The target is a bacterial N-acetyltransferase: MAGSDPWVTLGRTFAQSLAIMQDPAREVFLAMVDGERVGFVVLWMAGPFSGYLQSLCLAPAWRGRGIGGAVLALAEAWVFERSPNVFLCVSSFNPDARRLYERAGYTLVGELPEFMVAGHSEYLFRKTRGPLSSVQG

The starting binder is a nanobody, numbered sequentially along its chain: QVQLVESGGGLVRTGGSLRLSCAASGSINDDYWVKWYRQAPGLQREWIATIGPRGVSLYASSVEGRFTGSRENEETVYLYLNNLEPEDTAVYYCEVVYMETLESYWGQGTQVTVSS

All structures and binding outcomes here come from computational prediction, and none has been measured experimentally.

Step 1 introduces Thr50Tyr and Gly52Met into CDR2 and is predicted to destabilize the complex severely. Both original residues only graze target Leu74, and the mutant yields no reliable pose. Larger side chains may not fit against this helix, so the starting design remains the template.

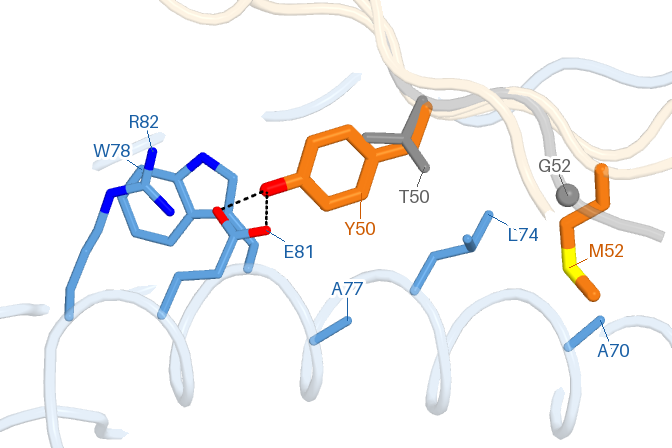
Thr50Tyr and Gly52Met near target Leu74 and Trp78, with old side chains gray, new ones orange and target residues blue. These views use one predicted model apiece and draw its polar contacts as dashes; only those that persist from model to model count as bonds in the text.

In step 2, Lys35Arg in CDR1 and Ser57Ile in CDR2 make the modelled interaction stronger. Arg35 keeps the salt bridge to target Glu81, and Ile57 keeps the backbone hydrogen bond to target Met32. Binder Tyr37 gains a hydrogen bond to Glu81 and Thr50 packs against target Leu74, although Gly55 loses its backbone bond to target Asp34. Both mutations enter the template, their contributions unresolved.

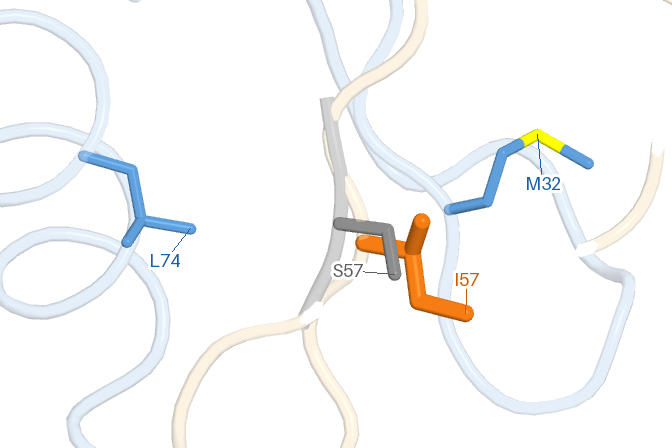
Ser57Ile with target Met32 and Leu74.

Step 3 combines Arg54Leu, Leu58Phe and CDR3 Leu102Gln, and the modelled interaction gets much weaker. Phe58 reaches more of the target's hydrophobic surface, adding Phe29, Val41 and Val71. However, Leu54 cannot reproduce the arginine's hydrogen bond to the backbone of target Arg65, and Gln102 loses a faint contact with target Arg129. Broader packing is evidently no guarantee of a better prediction.

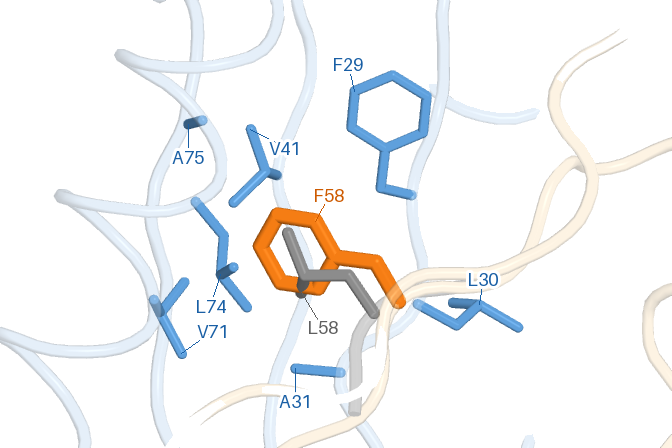
Leu58Phe among target Phe29, Ala31, Val41, Val71 and Leu74.

Arg35Lys, Leu58Tyr and Leu102Ile, in step 4, are predicted to be highly damaging. With no dependable pose, the new contacts cannot be read. Leu58 in the template lies against target Ala31, Leu74 and Ala75, a nonpolar patch that may accommodate a tyrosine poorly.

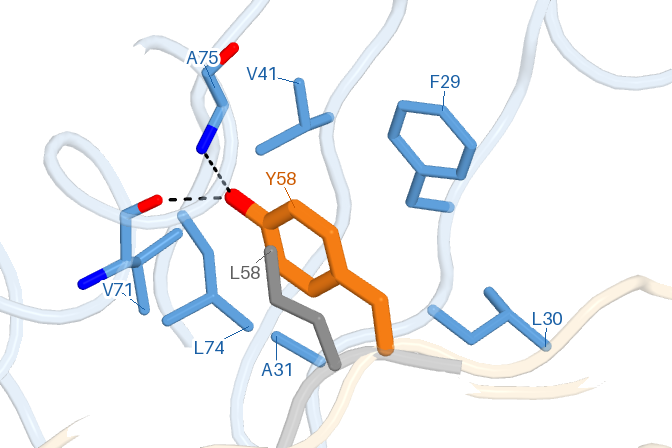
Leu58Tyr with target Phe29, Ala31, Leu74 and Ala75.

Step 5 tests Ile57Phe with Tyr59Phe, a pair predicted to destabilize the complex strongly. Their backbone hydrogen bonds to target Met32 and Leu30 persist. The losses lie elsewhere, including the bond from binder Tyr37 to target Glu81 and the salt bridge from framework Glu64 to target Arg37, which suggests a subtle shift in the binder's seating.

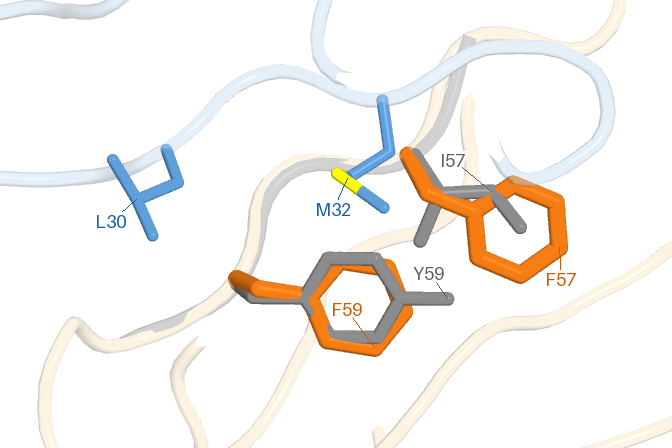
Ile57Phe and Tyr59Phe beside target Leu30 and Met32.

Step 6, Pro53Arg with Met99Ser, is predicted to be advantageous. Arg53 only brushes target Ala70, and position 99 makes no lasting contact before or after. Binder Val56 gains packing against target Val71, but the contacts otherwise explain little. Both mutations are carried forward.

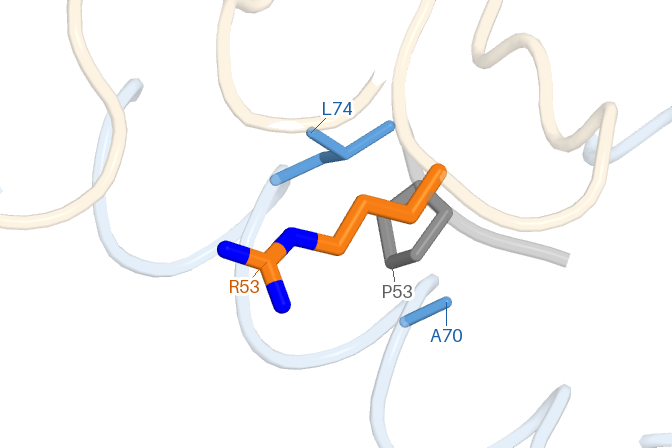
Pro53Arg near target Ala70 and Leu74.

In step 7, the CDR3 mutations Val97Leu, Glu100Arg and Ser104Gly are predicted to be tolerated, with no net change. None of these positions contacts the target consistently, before or after. Binder Leu102 gains packing on target Ala77 and Leu58 on target Phe29, while Arg35 packs less against Glu81. The template is unchanged.

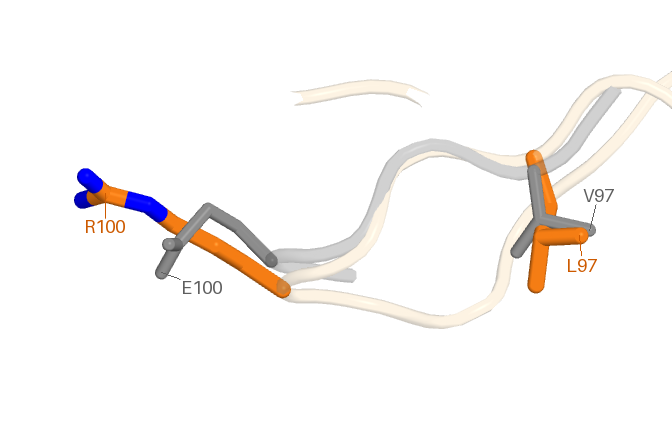
Val97Leu and Glu100Arg, with no target residue near enough to be drawn.

Step 8 brings together Trp33Val, Gly55Ser and Val97Leu, which are predicted to stabilize the complex. Binder Trp33 spanned target Ala73, Leu74 and Ala77, whereas valine touches only Leu74, and Ser55 stays peripheral. Leu97 now packs against target Glu81, and Leu102 against Ala77. Since Leu97 made no such contact in step 7, removing the bulky tryptophan may let CDR3 settle against the helix. All three mutations join the template.

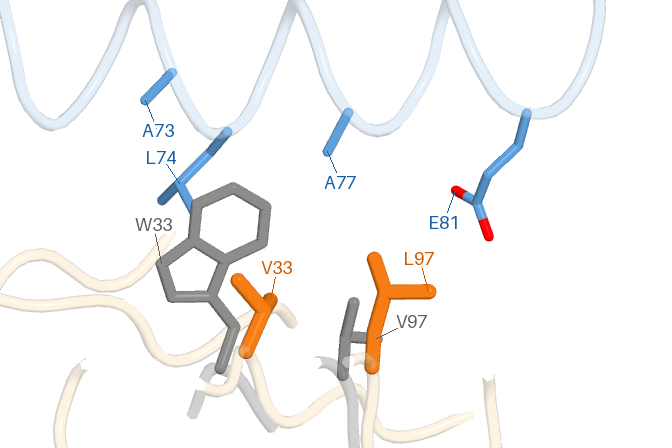
Trp33Val and Val97Leu with target Ala73, Leu74, Ala77 and Glu81.

With Val33Ile and Arg35His in step 9, the modelled interaction is about as strong as before. Ile33 extends to target Ala77. His35 replaces the salt bridge to target Glu81 with a hydrogen bond and removes a positive charge near target Arg82, while binder Tyr37 bonds to both. These changes may offset one another, and the template stands.

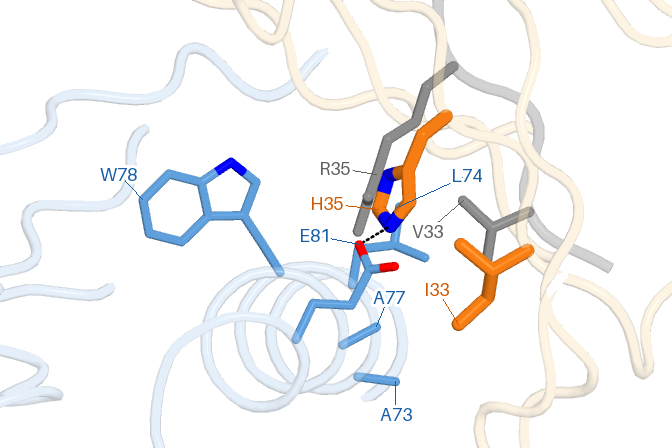
Val33Ile and Arg35His facing target Leu74, Ala77 and Glu81.

Step 10 introduces Arg54Tyr and Leu102Trp, and the modelled interaction weakens sharply. Tyr54 retains packing on target Gly66 but loses Ala70 and the hydrogen bond to Arg65. Trp102 still meets target Ala77, Phe80 and Arg129, yet neither it nor binder Leu97 packs against Glu81. Either loss could contribute.

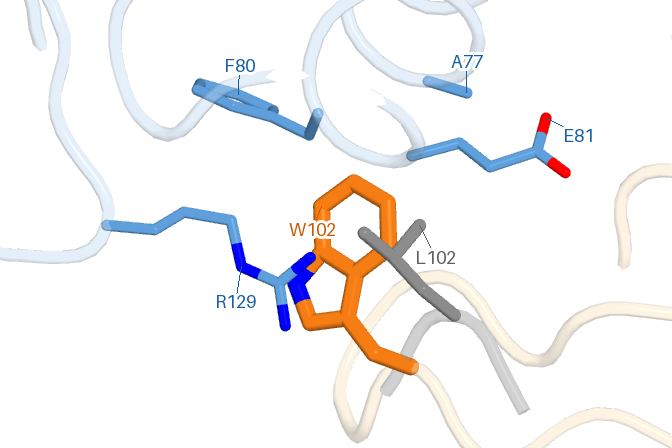
Leu102Trp with target Ala77, Phe80, Glu81 and Arg129.

Arg35Lys and Leu97Val, in step 11, are predicted to destabilize the complex substantially. Lys35 preserves the salt bridge to target Glu81, but the shorter Val97 no longer reaches that residue, and binder Leu102 loses both Ala77 and Glu81. The salt bridge seems unable to compensate for looser CDR3 packing.

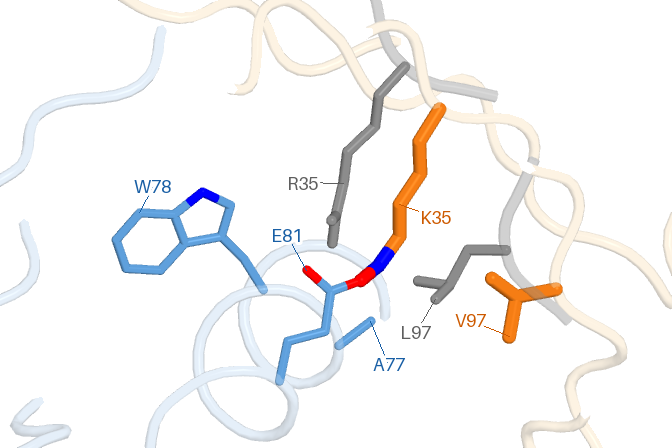
Arg35Lys and Leu97Val near target Ala77, Trp78 and Glu81.

Step 12 shortens two side chains through Ile57Val and Leu97Gly, and is predicted to be very damaging. Val57 maintains the backbone bond to target Met32. Gly97 has no side chain to offer target Glu81, and binder Leu102 again leaves Ala77, suggesting that Leu97 helps position its loop.

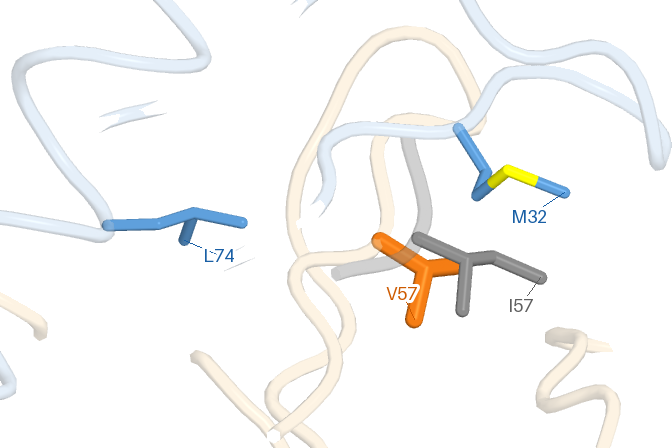
Ile57Val with target Met32 and Leu74.

In step 13, Val56Phe and Leu97Val make the modelled interaction far weaker, and no credible pose emerges. Binder Val56 had packed against target Ile67 and Val71, where a phenyl ring may be too large. Its effect cannot be separated from the shortening at position 97.

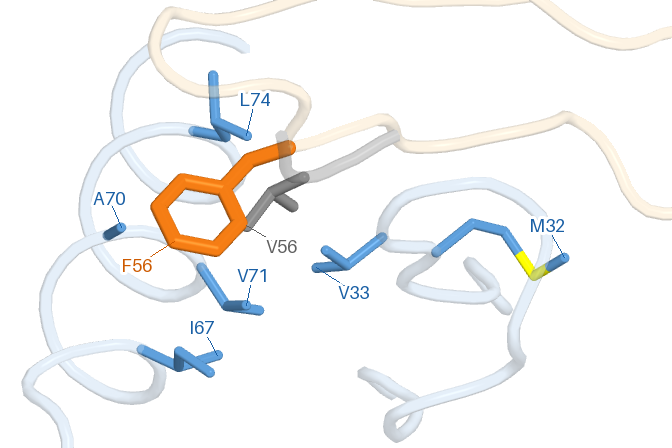
Val56Phe with target Ile67, Ala70 and Val71.

Step 14 pairs Ser55Ala with Leu58Ile and is predicted to destabilize the complex markedly. Ala55 remains marginal, and Ile58 meets the same target Phe29, Ala31 and Leu74 as leucine. Farther away, binder Leu97 loses Glu81, Leu102 loses Ala77 and Arg54 loses Gly66. Isoleucine branches closer to the backbone and may tilt the binder, although the local contacts offer no explanation.

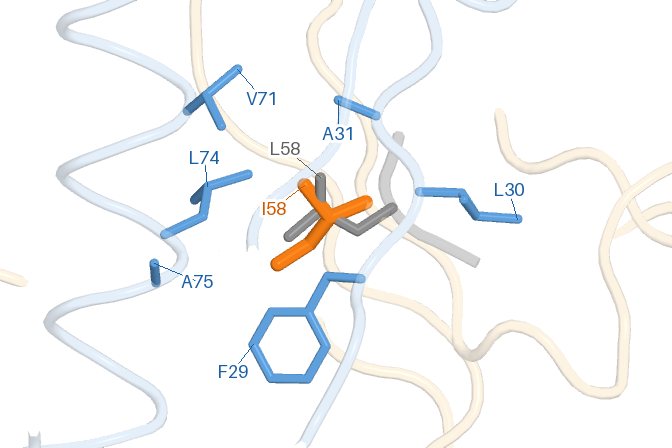
Leu58Ile against target Phe29, Ala31 and Leu74.

Arg54Ser and Leu102Tyr, in step 15, are predicted to be tolerated, without improving on the template. Ser54 gives up the hydrogen bond to target Arg65, so that bond appears dispensable here. Tyr102 keeps all the leucine's target partners, Ala77, Phe80, Glu81 and Arg129, and binder Leu97 gains Ala77. Neither mutation is retained.

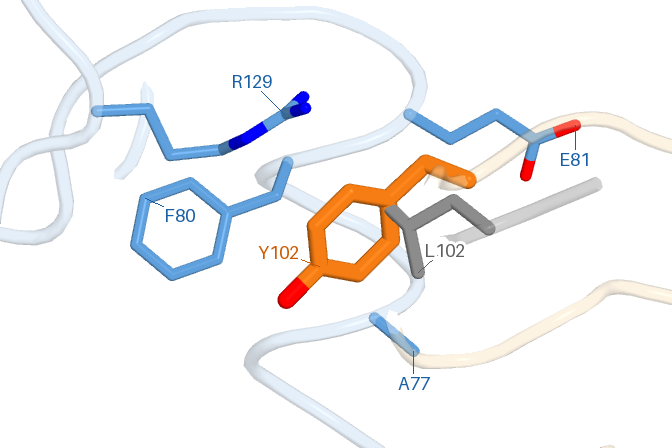
Leu102Tyr with target Ala77, Phe80, Glu81 and Arg129.

Step 16 tests Val56Ile and Leu102Phe, and the modelled interaction gets considerably weaker. Ile56 adds target Ala70 to its contacts, while binder Arg54 loses target Gly66. Phe102, like tryptophan and unlike tyrosine, fails to pack against target Glu81. That loss or crowding at position 56 could be responsible.

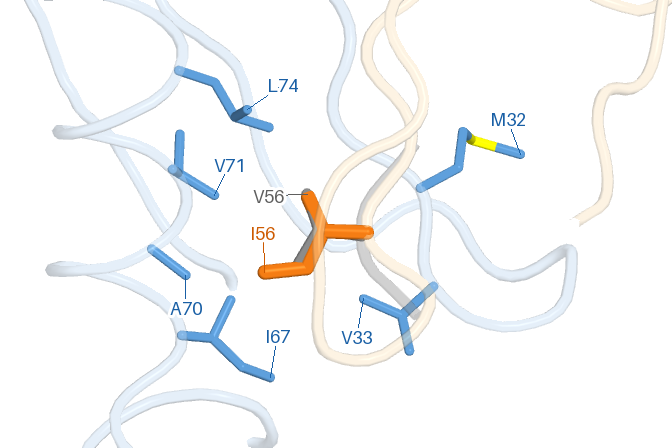
Val56Ile with target Ile67, Ala70 and Val71.

In step 17, Leu58Ile with Leu97Val is predicted to be strongly damaging. Ile58 again preserves the local contacts, but Val97 falls short of target Glu81, binder Leu102 loses Ala77, and Thr50 loses Leu74. This pattern suggests a looser fit along the target helix.

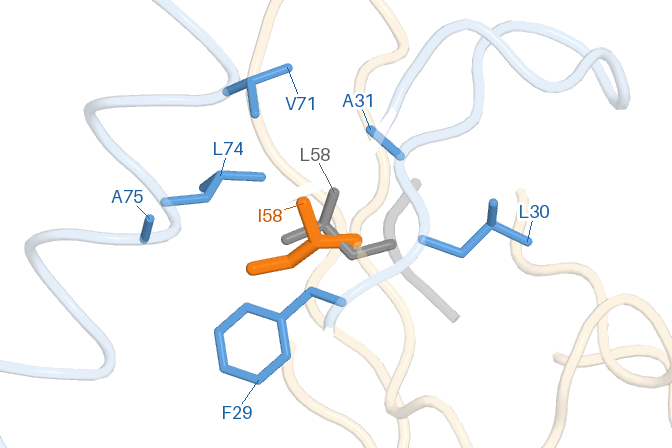
Leu58Ile with target Phe29, Ala31, Val71 and Leu74.

The best design is the template from step 8, carrying Trp33Val, Lys35Arg, Pro53Arg, Gly55Ser, Ser57Ile, Val97Leu and Met99Ser. Its interface is modelled with confidence, and it is predicted to bind far more strongly than the starting nanobody.

Its sequence is: QVQLVESGGGLVRTGGSLRLSCAASGSINDDYVVRWYRQAPGLQREWIATIGRRSVILYASSVEGRFTGSRENEETVYLYLNNLEPEDTAVYYCEVLYSETLESYWGQGTQVTVSS

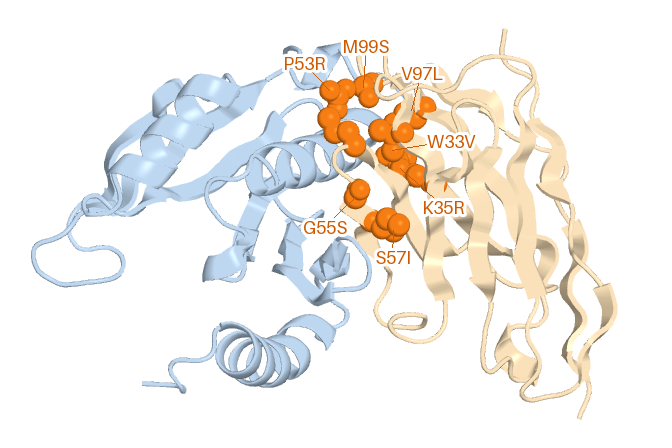
The final complex, with the target pale blue, the binder pale orange and side chains that differ from the start as orange spheres.

The predictions favor a binder that pairs with the edge of a target strand while packing against the adjacent helix, though no mutation was tested alone. Binder Ile57 and Tyr59 supply backbone hydrogen bonds to target Met32 and Leu30. Framework Trp47 covers target Phe29 and Trp78, and Glu64 forms a salt bridge with target Arg37. Between strand and helix, the preferred side chains are modest in size: Val56 against target Ile67 and Val71, Leu58 against Phe29, Ala31 and Leu74, and valine or isoleucine at position 33 against Leu74.

Around target Glu81, the predictions favor a polar partner at binder position 35, arginine or possibly histidine, together with close CDR3 packing. Leucine suits position 97, and leucine or tyrosine suits position 102, spanning target Ala77, Phe80, Glu81 and Arg129. At position 54, arginine or serine appears acceptable.

The changes to avoid, judging from the unfavorable combinations, are added bulk at positions 50, 52 and 56, replacement of Ile57 or Leu58, a return to lysine at 35, shortening of Leu97, and substitutions at 102 that give up contact with target Glu81.